# Side-chain replacements in an antibody Fv against a Rap1a/Tai family immunity protein

The target was a Rap1a/Tai family immunity protein from Rhodocyclales, possibly a single domain of it: MNLNGVDFLAAWTHTEPAIRERAQLYLLGVMDASEGRAWCSYSRAKSITLHELVFASLRKTSPARLQQRASLLIESALRSSLPCKVKT

The starting Fv, numbered sequentially along each chain, was: VH: EVQLVESGGGVVQPGGSLRLSCAASGFTFDYYFESWIRQAPGKGLEWVSGIISDFGFIYYRDSVKGRFTISRDNSRKTLYLQMNSLRAEDTAVYYCARRELYDFVEPGEVYWGQGTTVTVSS VL: DIVMTQTPLSLPVTPGEPASISCRSNQDLVDGDGNNYLEWYLQKPGQSPRLLIYKASNRASGVPDRFSGSGAGTDFTLRISRVEAEDVGVYYCMQYNQVPLTFGQGTKVDIK

Predicted structure:
């Protein structure tokens, strides 16, 4: 089972709180699994700021791209704002 | 045979209003992104607004926000663009376009109508 | 907004010879999945635009194989290996990474 970005965003903005909570848990799971690897790090931003960064990014994502796997879109949004440092 | 047909264009004065329609026929796929794209005389293409069929997520370019409203009547298979507070720079041929959305693999086909002309002049 | 810049804006061609059109964006069009969200369109005189290339390098259904797309990131090229008279018109690149969707200025291809 894969979740695309359109369905994720629809769940995140759903009128039913239980459905919104499922989307928020999915987001947390992707963040936890990818922190330190795809983006860095929880120490650079509060949780609410991270959620707002992802939401703003998905709102700007074109529908053709938004139909892709939600986890990849979330990682891309976080990497764009919070890239891991490159050692010299 | 799939078809998109625009209508509702015309000549209006600045500050006026028009409603454009785009009637769709022959499509069997219901998951798509529909857009209005305009082309001023002798100029290039400019995307104006779009809507995703399933959830009604709506998108506008900044220059038309608050003046234009995109909507869809699914029972009539018709896309609308309500244009208010029209300006001379809104003069263009307006196309509707439909992109079929496929999950994870490929963008679907993109279909265009023939366009309808909007002229905003004194 | 992502700005798309096409060069040249006018391209006189001789039938049978190759032609190339360049498109540059001010932001990366590649996603984390490695796909480049760029399309090429042709608008023939008096007609609506037609999709030629999607994801930078894939030909759309029914598009002759003389058309090819290449490039990644911010720099993209459309090539016509052997131009035919029916290829005249205005070619546009379009990014579909972010909303608003944005087009290049267009490249008018004409027979010399």
């Amino acid at each position: 089972m894969n979740l695309n970005g359109v369905d994720f965003l629809a769940a995140w903005t759903h009128t039913e709180p239980a459905i919104r909570e499922r989307a928020q848990l999915y987001l947390l799971g992707v963040m936890d699994a990818s922190e330190g690897r795809a983006w860095c790090s929880y120490s650079r931003a509060k949780s609410i700021t991270l959620h707002e960064l992802v939401f703003a990014s998905l709102r700007k994502t074109s529908p053709a791209r938004l139909q892709q796997r939600a986890s990849l879109l979330i990682e891309s949004a976080l990497r764009s704002s919070l890239p891991c440092k490159v050692k010299t | 045979e799939v078809q998109l047909v625009e209508s509702g264009g015309g000549v209006v004065q600045p500050g006026g209003s028009l409603r454009l329609s785009c009637a769709a026929s022959g499509f069997t796929f219901d998951y798509y992104f529909e857009s209005w794209i305009r082309q001023a005389p002798g100029k290039g293409l400019e995307w104006v607004s779009g809507i995703i069929s399933d959830f009604g997520f709506i998108y506008y370019r900044d220059s038309v926000k608050g003046r234009f409203t995109i909507s869809r009547d699914n029972s009539r298979k018709t896309l609308y663009l309500q244009m208010n507070s029209l300006r001379a720079e809104d003069t263009a041929v307006y196309y509707c376009a439909r992109r079929e959305l496929y999950d994870f693999v490929e963008p679907g086909e993109v279909y265009w109508g023939q366009g309808t002309t909007v002229t905003v002049s004194s | 907004d992502i700005v798309m810049t096409q060069t040249p804006l006018s391209l006189p061609v001789t039938p049978g010879e190759p032609a190339s059109i360049s498109c540059r964006s001010n932001q990366d069009l590649v996603d984390g999945d490695g796909n480049n969200y760029l399309e090429w369109y042709l608008q023939k005189p008096g007609q609506s635009p037609r999709l030629l290339i999607y994801k930078a390098s894939n030909r759309a259904s029914g598009v002759p194989d003389r058309f090819s797309g290449s490039g990644a990131g911010t720099d993209f090229t459309l090539r016509i290996s052997r131009v035919e008279a029916e290829d005249v018109g205005v070619y546009y690149c379009m990014q579909y990474n972010q909303v608003p969707l944005t087009f290049g200025q267009g490249t008018k291809v004409d027979i010399k």

All structures and outcomes here came from computed predictions, and none was measured.

## The contacts around target Pro63 and Ala64

The first step was VH Ile52→Asp, replacing a side chain that rested against target Pro63. The predicted effect was strongly unfavorable for binding. The variant could not be placed on the target with confidence. A carboxylate probably paid heavily for shedding water beside the nonpolar proline ring.

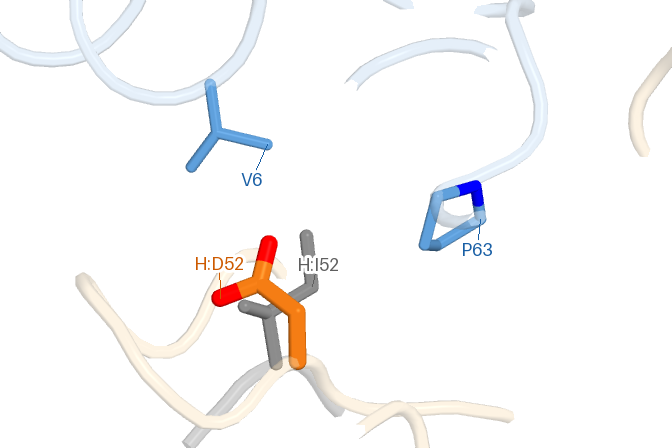
VH Ile52→Asp on the earlier pose near target Val6 and Pro63, with the old side chain gray, the new one orange and target residues blue. Only one of the repeated predictions is pictured each time, with dashes for its possible hydrogen bonds; the description keeps to bonds found in a majority of the models.

Next came VH Phe33→Leu/VL Gln98→Glu. The phenylalanine also lay against target Pro63, while the glutamine only grazed target Lys60 and Ser62. Due to this pair, the modelled interaction was undermined. No reliable complex emerged, and this step alone could not divide the blame.

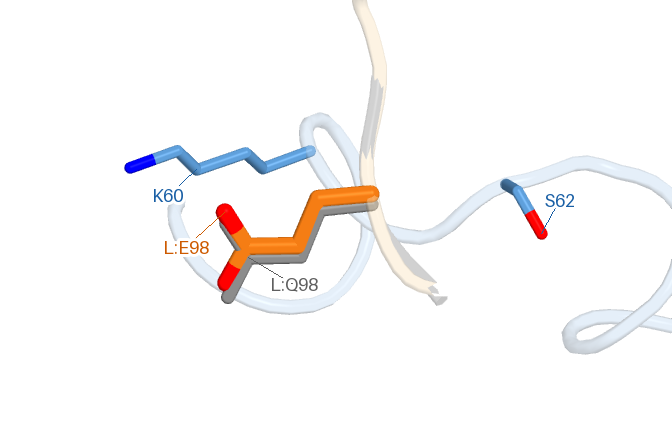
VL Gln98→Glu beside target Lys60 and Ser62.

VL Tyr96→Leu changed a residue that touched target Ala64 and made a backbone hydrogen bond to target Ser62. For this variant, predicted affinity held steady, and the replacement was not kept. Leucine preserved both contacts, suggesting that neither required an aromatic ring.

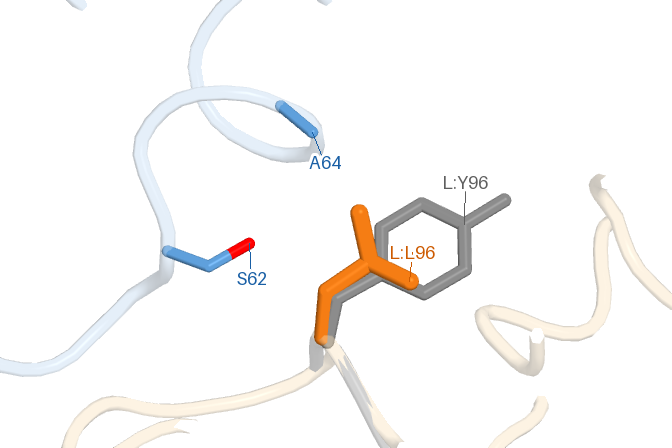
VL Tyr96→Leu with target Ser62 and Ala64.

VH Phe33→Leu was then tried alone, again removing the ring next to target Pro63. Given this replacement, the binder was expected to bind far worse. It had no dependable placement, so the leucine was enough to do harm without the VL change. Hydrophobicity alone seemed insufficient here, perhaps because a flat aromatic face fits against proline better than a branched side chain does.

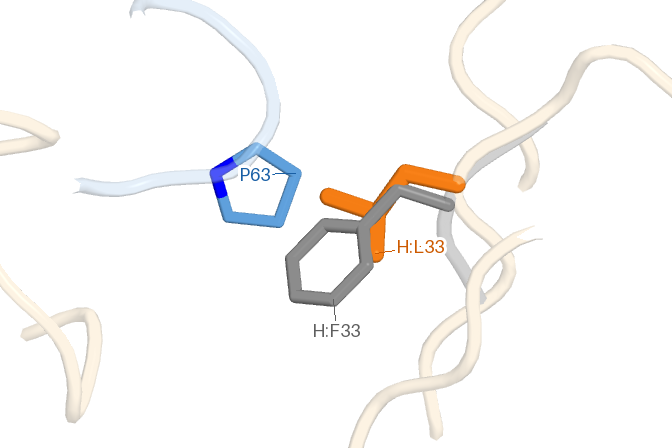
VH Phe33→Leu next to target Pro63.

## CDR-H3 at target Gln67 and CDR-L3 along the target backbone

VH Leu101→Asn put an amide in place of a leucine that leaned on target Gln67. The computed effect on binding was very unfavorable. The prediction gave no trustworthy arrangement of the partners. Since asparagine is close to leucine in size, the loss of nonpolar surface was a plausible cause.

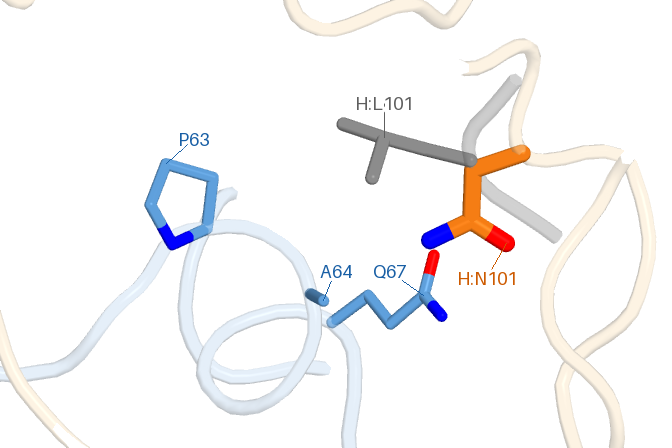
VH Leu101→Asn on the earlier pose, with target Pro63, Ala64 and Gln67.

VH Leu101→His altered the same contact with target Gln67. With histidine there, the predicted interaction was severely undermined. The binding geometry was again uncertain. Both replacements could in principle hydrogen-bond to glutamine, so the two results suggested that this position depended on nonpolar fit even though its partner was polar.

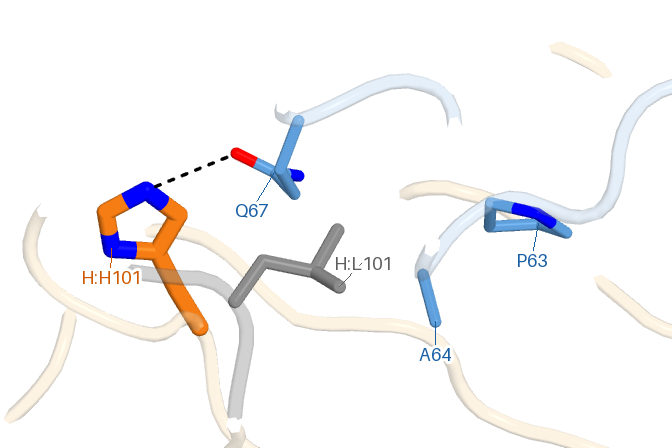
VH Leu101→His near target Pro63, Ala64 and Gln67.

VL Asn97→Val replaced a residue that paired backbone to backbone with target Ser62 and both touched and hydrogen-bonded to target Arg65. Modelled affinity stayed about level, and the starting Fv remained the working design. Valine kept the pairing, lay against target Arg65 and made a backbone hydrogen bond to it, while VH Tyr59 gained a hydrogen bond to target Arg59. Reliance on the backbone probably made the amide dispensable.

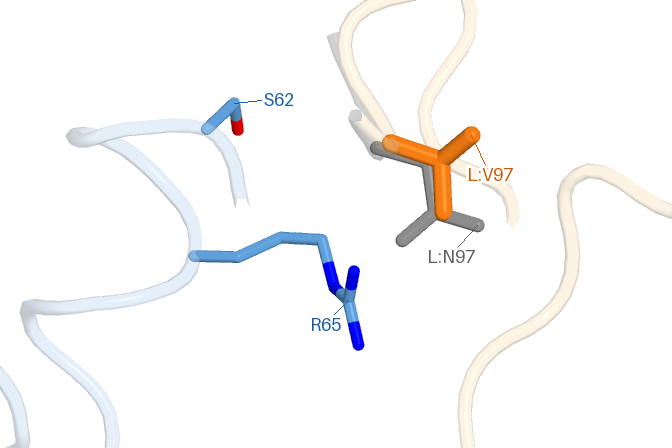
VL Asn97→Val with target Ser62 and Arg65.

VL Val99→Arg changed a residue that sat against target Lys60 and shared a main-chain hydrogen bond with it. With arginine, the Fv was predicted to bind much worse. No convincing pose was found. A long cation may have crowded this close backbone approach or been repelled by target Arg59 and Lys60.

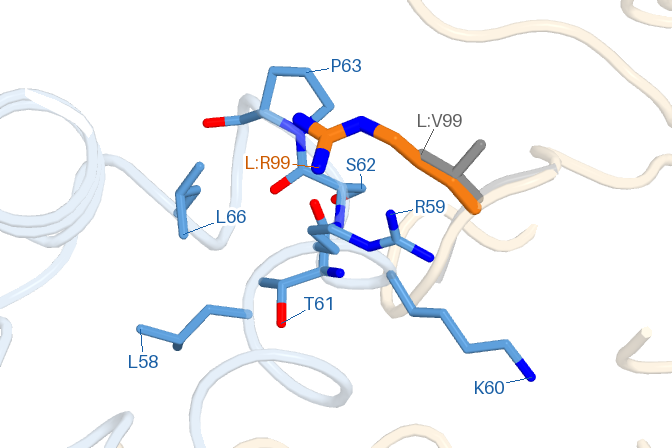
VL Val99→Arg on the earlier pose, with target Leu58 through Pro63 and Leu66.

## The target's N-terminal region

The next step, VH Phe55→Tyr, added a hydroxyl to a ring lying on target Val6 and Ala10. The predicted effect was favorable for binding, and this became the working design. Tyrosine retained both contacts and also reached target Asp7, touching it and forming a hydrogen bond. The gain likely came from adding a polar partner at the edge of a nonpolar patch without giving up the ring.

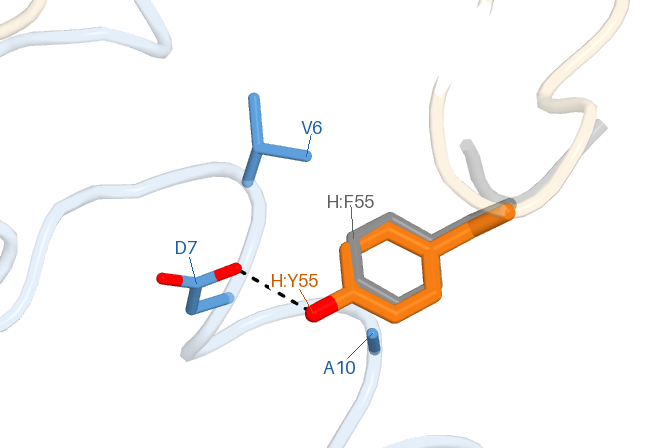
VH Phe55→Tyr with target Val6, Asp7 and Ala10.

VH Phe104→Leu shrank a residue that contacted target Asn2, Leu3, Asn4, Gln68 and Arg69 and paired its backbone with that of target Gln67. The modelled interaction was essentially undisturbed in strength, and phenylalanine stayed. Leucine made no lasting contact, and VH Asp103 lost its hydrogen bond to target Asn4. The contacts did not explain why so much could be lost at so little cost.

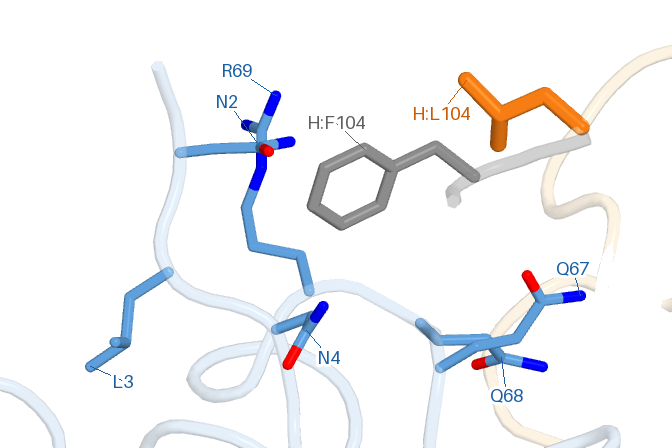
VH Phe104→Leu amid target Asn2 through Asn4 and Gln67 through Arg69.

## Target Arg65 and the VH aromatic residues

VL Asn97→Phe removed the amide that hydrogen-bonded to target Arg65, at a position that also made backbone bonds to target Ser62 and Arg65. For this variant, predicted affinity improved, and the replacement was carried forward. Phenylalanine kept the backbone bonds and lay against the arginine. Elsewhere, VH Tyr31 gained a hydrogen bond to target Gln67 as VH Tyr102 lost its backbone bond to that residue. Because valine had been neutral, the benefit may have reflected the broader ring, possibly through a cation–π interaction.

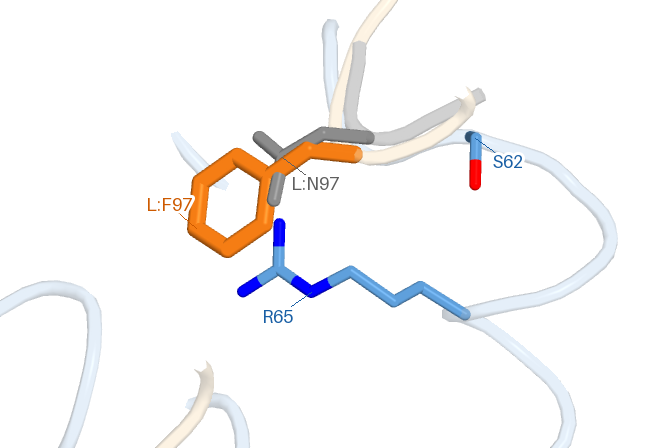
VL Asn97→Phe with target Ser62 and Arg65.

VH Phe33→Asn/VH Tyr55→Phe took away both the ring on target Pro63 and the hydroxyl bonded to target Asp7. Given these replacements, the binder was expected to bind far worse. The model settled on no credible complex. Earlier single replacements made harm at both positions plausible, but their shares here were unknown.

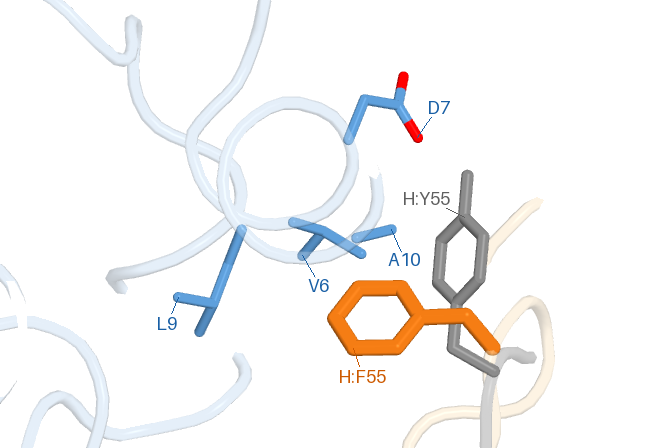
VH Tyr55→Phe with target Val6, Asp7, Leu9 and Ala10.

VL Asp31→Arg reversed the charge of a residue that only brushed target Arg65 in the working design, although the two had formed a salt bridge at the start. The computed effect was highly unfavorable for binding. No placement was reliable enough to read contacts from. Repulsion between the arginines, or the added bulk, could explain why such a light contact was so sensitive.

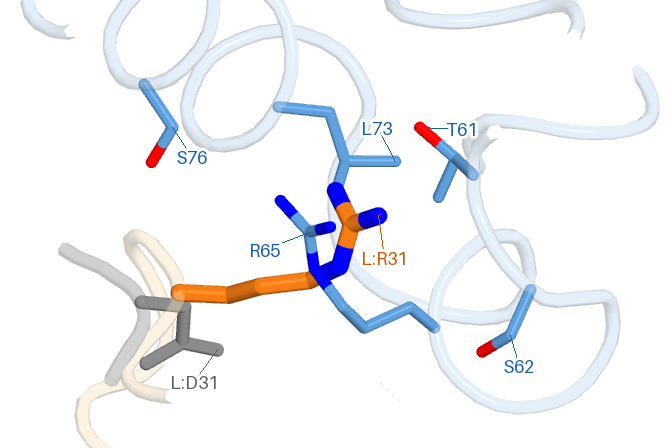
VL Asp31→Arg on the earlier pose, with target Thr61, Ser62, Arg65, Leu73 and Ser76.

VH Tyr59→Glu replaced another ring bordering target Pro63. Due to this change, the predicted interaction was badly undermined. Glutamate formed a salt bridge with target Arg59, VL Asp31 regained its bridge to target Arg65, and VH Phe57 picked up target Pro63 and Leu66. However, VH Phe57 left target Val6, and VH Tyr55 lost its packing against target Asp7 and Ala10. The new charge pairs apparently could not repay the disturbed aromatic packing.

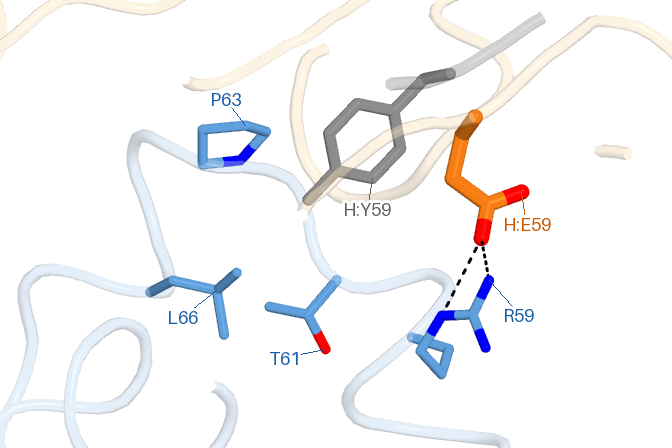
VH Tyr59→Glu with target Arg59, Thr61, Pro63 and Leu66.

## The interface rim and the CDR3 loops

VH Ile58→Thr/VL Val30→Leu changed two residues with no persistent target contact. For this variant, modelled affinity improved, and both replacements entered the working design. VH Thr58 made a backbone hydrogen bond to target Arg59. VL Leu30 still had no stable contact, but its neighbor VL Asp31 now lay against target Arg65 in a salt bridge. Small loop adjustments may have been responsible, though neither replacement was tested alone.

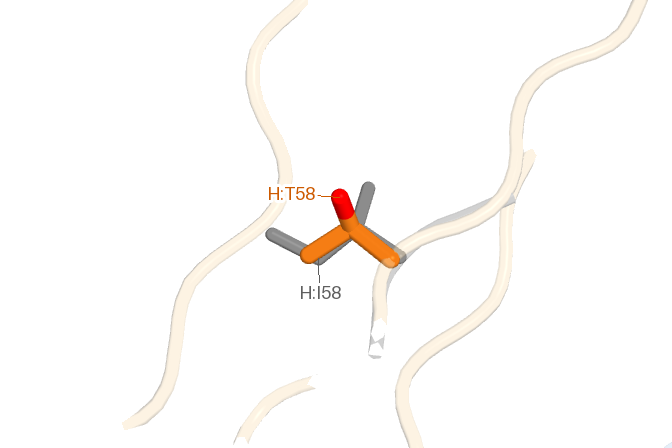
The site of VH Ile58→Thr.

VL Tyr96→Asp/VL Gln98→Asp put two carboxylates into CDR-L3, where the tyrosine had engaged target Ser62 and Ala64 and the glutamine had rested on target Lys60. With this pair, the Fv was predicted to bind much worse. It adopted a different pose, with VL Asp96 salt-bridged to target Lys46 and VL Asp98 hydrogen-bonded to target Ser47. The shift suggested that the original arrangement accommodated the pair poorly.

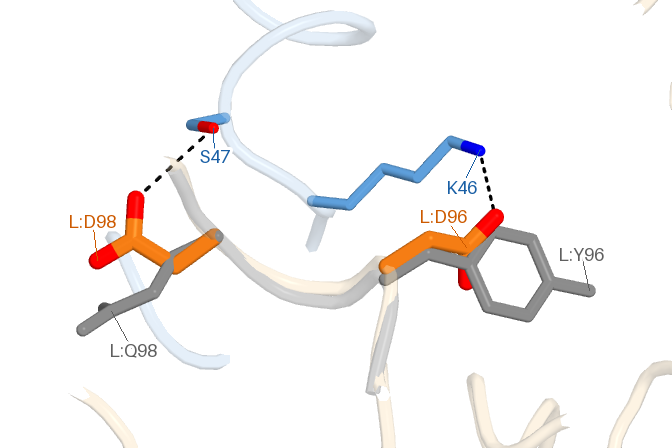
VL Tyr96→Asp/VL Gln98→Asp near target Lys46 and Ser47, with the old binder laid onto the new pose.

VH Asp103→Gly removed a side chain that hydrogen-bonded to target Asn4. The predicted effect was about neutral for binding, and aspartate was retained. Glycine had no consistent contact, and VH Phe104 lost touch with target Gln68 and Arg69. Together with VH Phe104→Leu, this suggested that this part of CDR-H3 contributed little on balance.

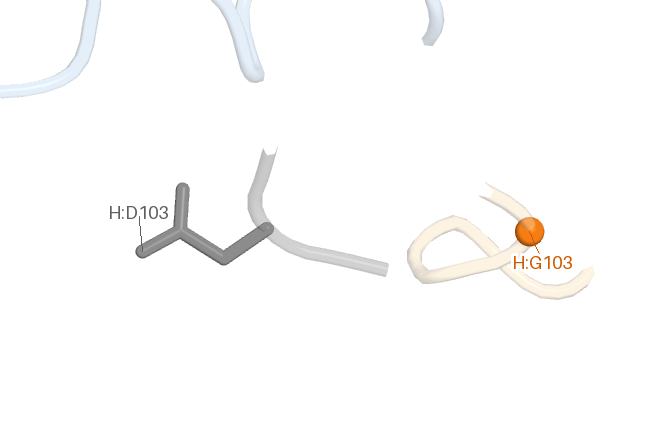
VH Asp103→Gly, with the old binder laid onto the new pose.

## The whole interface

The best design carried VH Phe55→Tyr/VH Ile58→Thr/VL Val30→Leu/VL Asn97→Phe. It was predicted to bind far better than the starting Fv, although confidence in its modelled interface was only moderate.

Its sequence was: VH: EVQLVESGGGVVQPGGSLRLSCAASGFTFDYYFESWIRQAPGKGLEWVSGIISDYGFTYYRDSVKGRFTISRDNSRKTLYLQMNSLRAEDTAVYYCARRELYDFVEPGEVYWGQGTTVTVSS VL: DIVMTQTPLSLPVTPGEPASISCRSNQDLLDGDGNNYLEWYLQKPGQSPRLLIYKASNRASGVPDRFSGSGAGTDFTLRISRVEAEDVGVYYCMQYFQVPLTFGQGTKVDIK

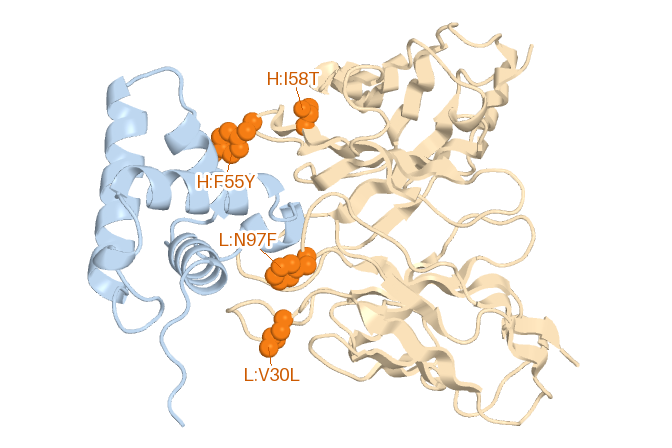
The final complex, with the target pale blue, the binder pale orange and side chains that differ from the start as orange spheres.

The predictions favored a nonpolar surround for target Pro63, with aromatic rings at VH 33 and VH 59 and isoleucine at VH 52, plus leucine at VH 101 against target Gln67. On the target's N-terminal helix, they preferred tyrosine at VH 55, which combined packing with a hydrogen bond to target Asp7. VH Phe57 covered the same helix but was never varied.

In VL, the favored arrangement used backbone hydrogen bonds from CDR-L3 to target Lys60 and Ser62, a compact valine at VL 99, and both an aromatic ring at VL 97 and an acid at VL 31 for target Arg65. VH Thr58 and VL Leu30 were supported only as a pair. Leucine at VL 96 or VH 104 and glycine at VH 103 were each tolerated without gain.

The predictions argued against polar or charged residues in the nonpolar VH contacts, leucine at VH 33, arginine facing the target's basic stretch from Arg59 to Arg65, and paired aspartates at VL 96 and VL 98. They favored keeping the packing around target Pro63 intact, even when giving it up offered a new salt bridge.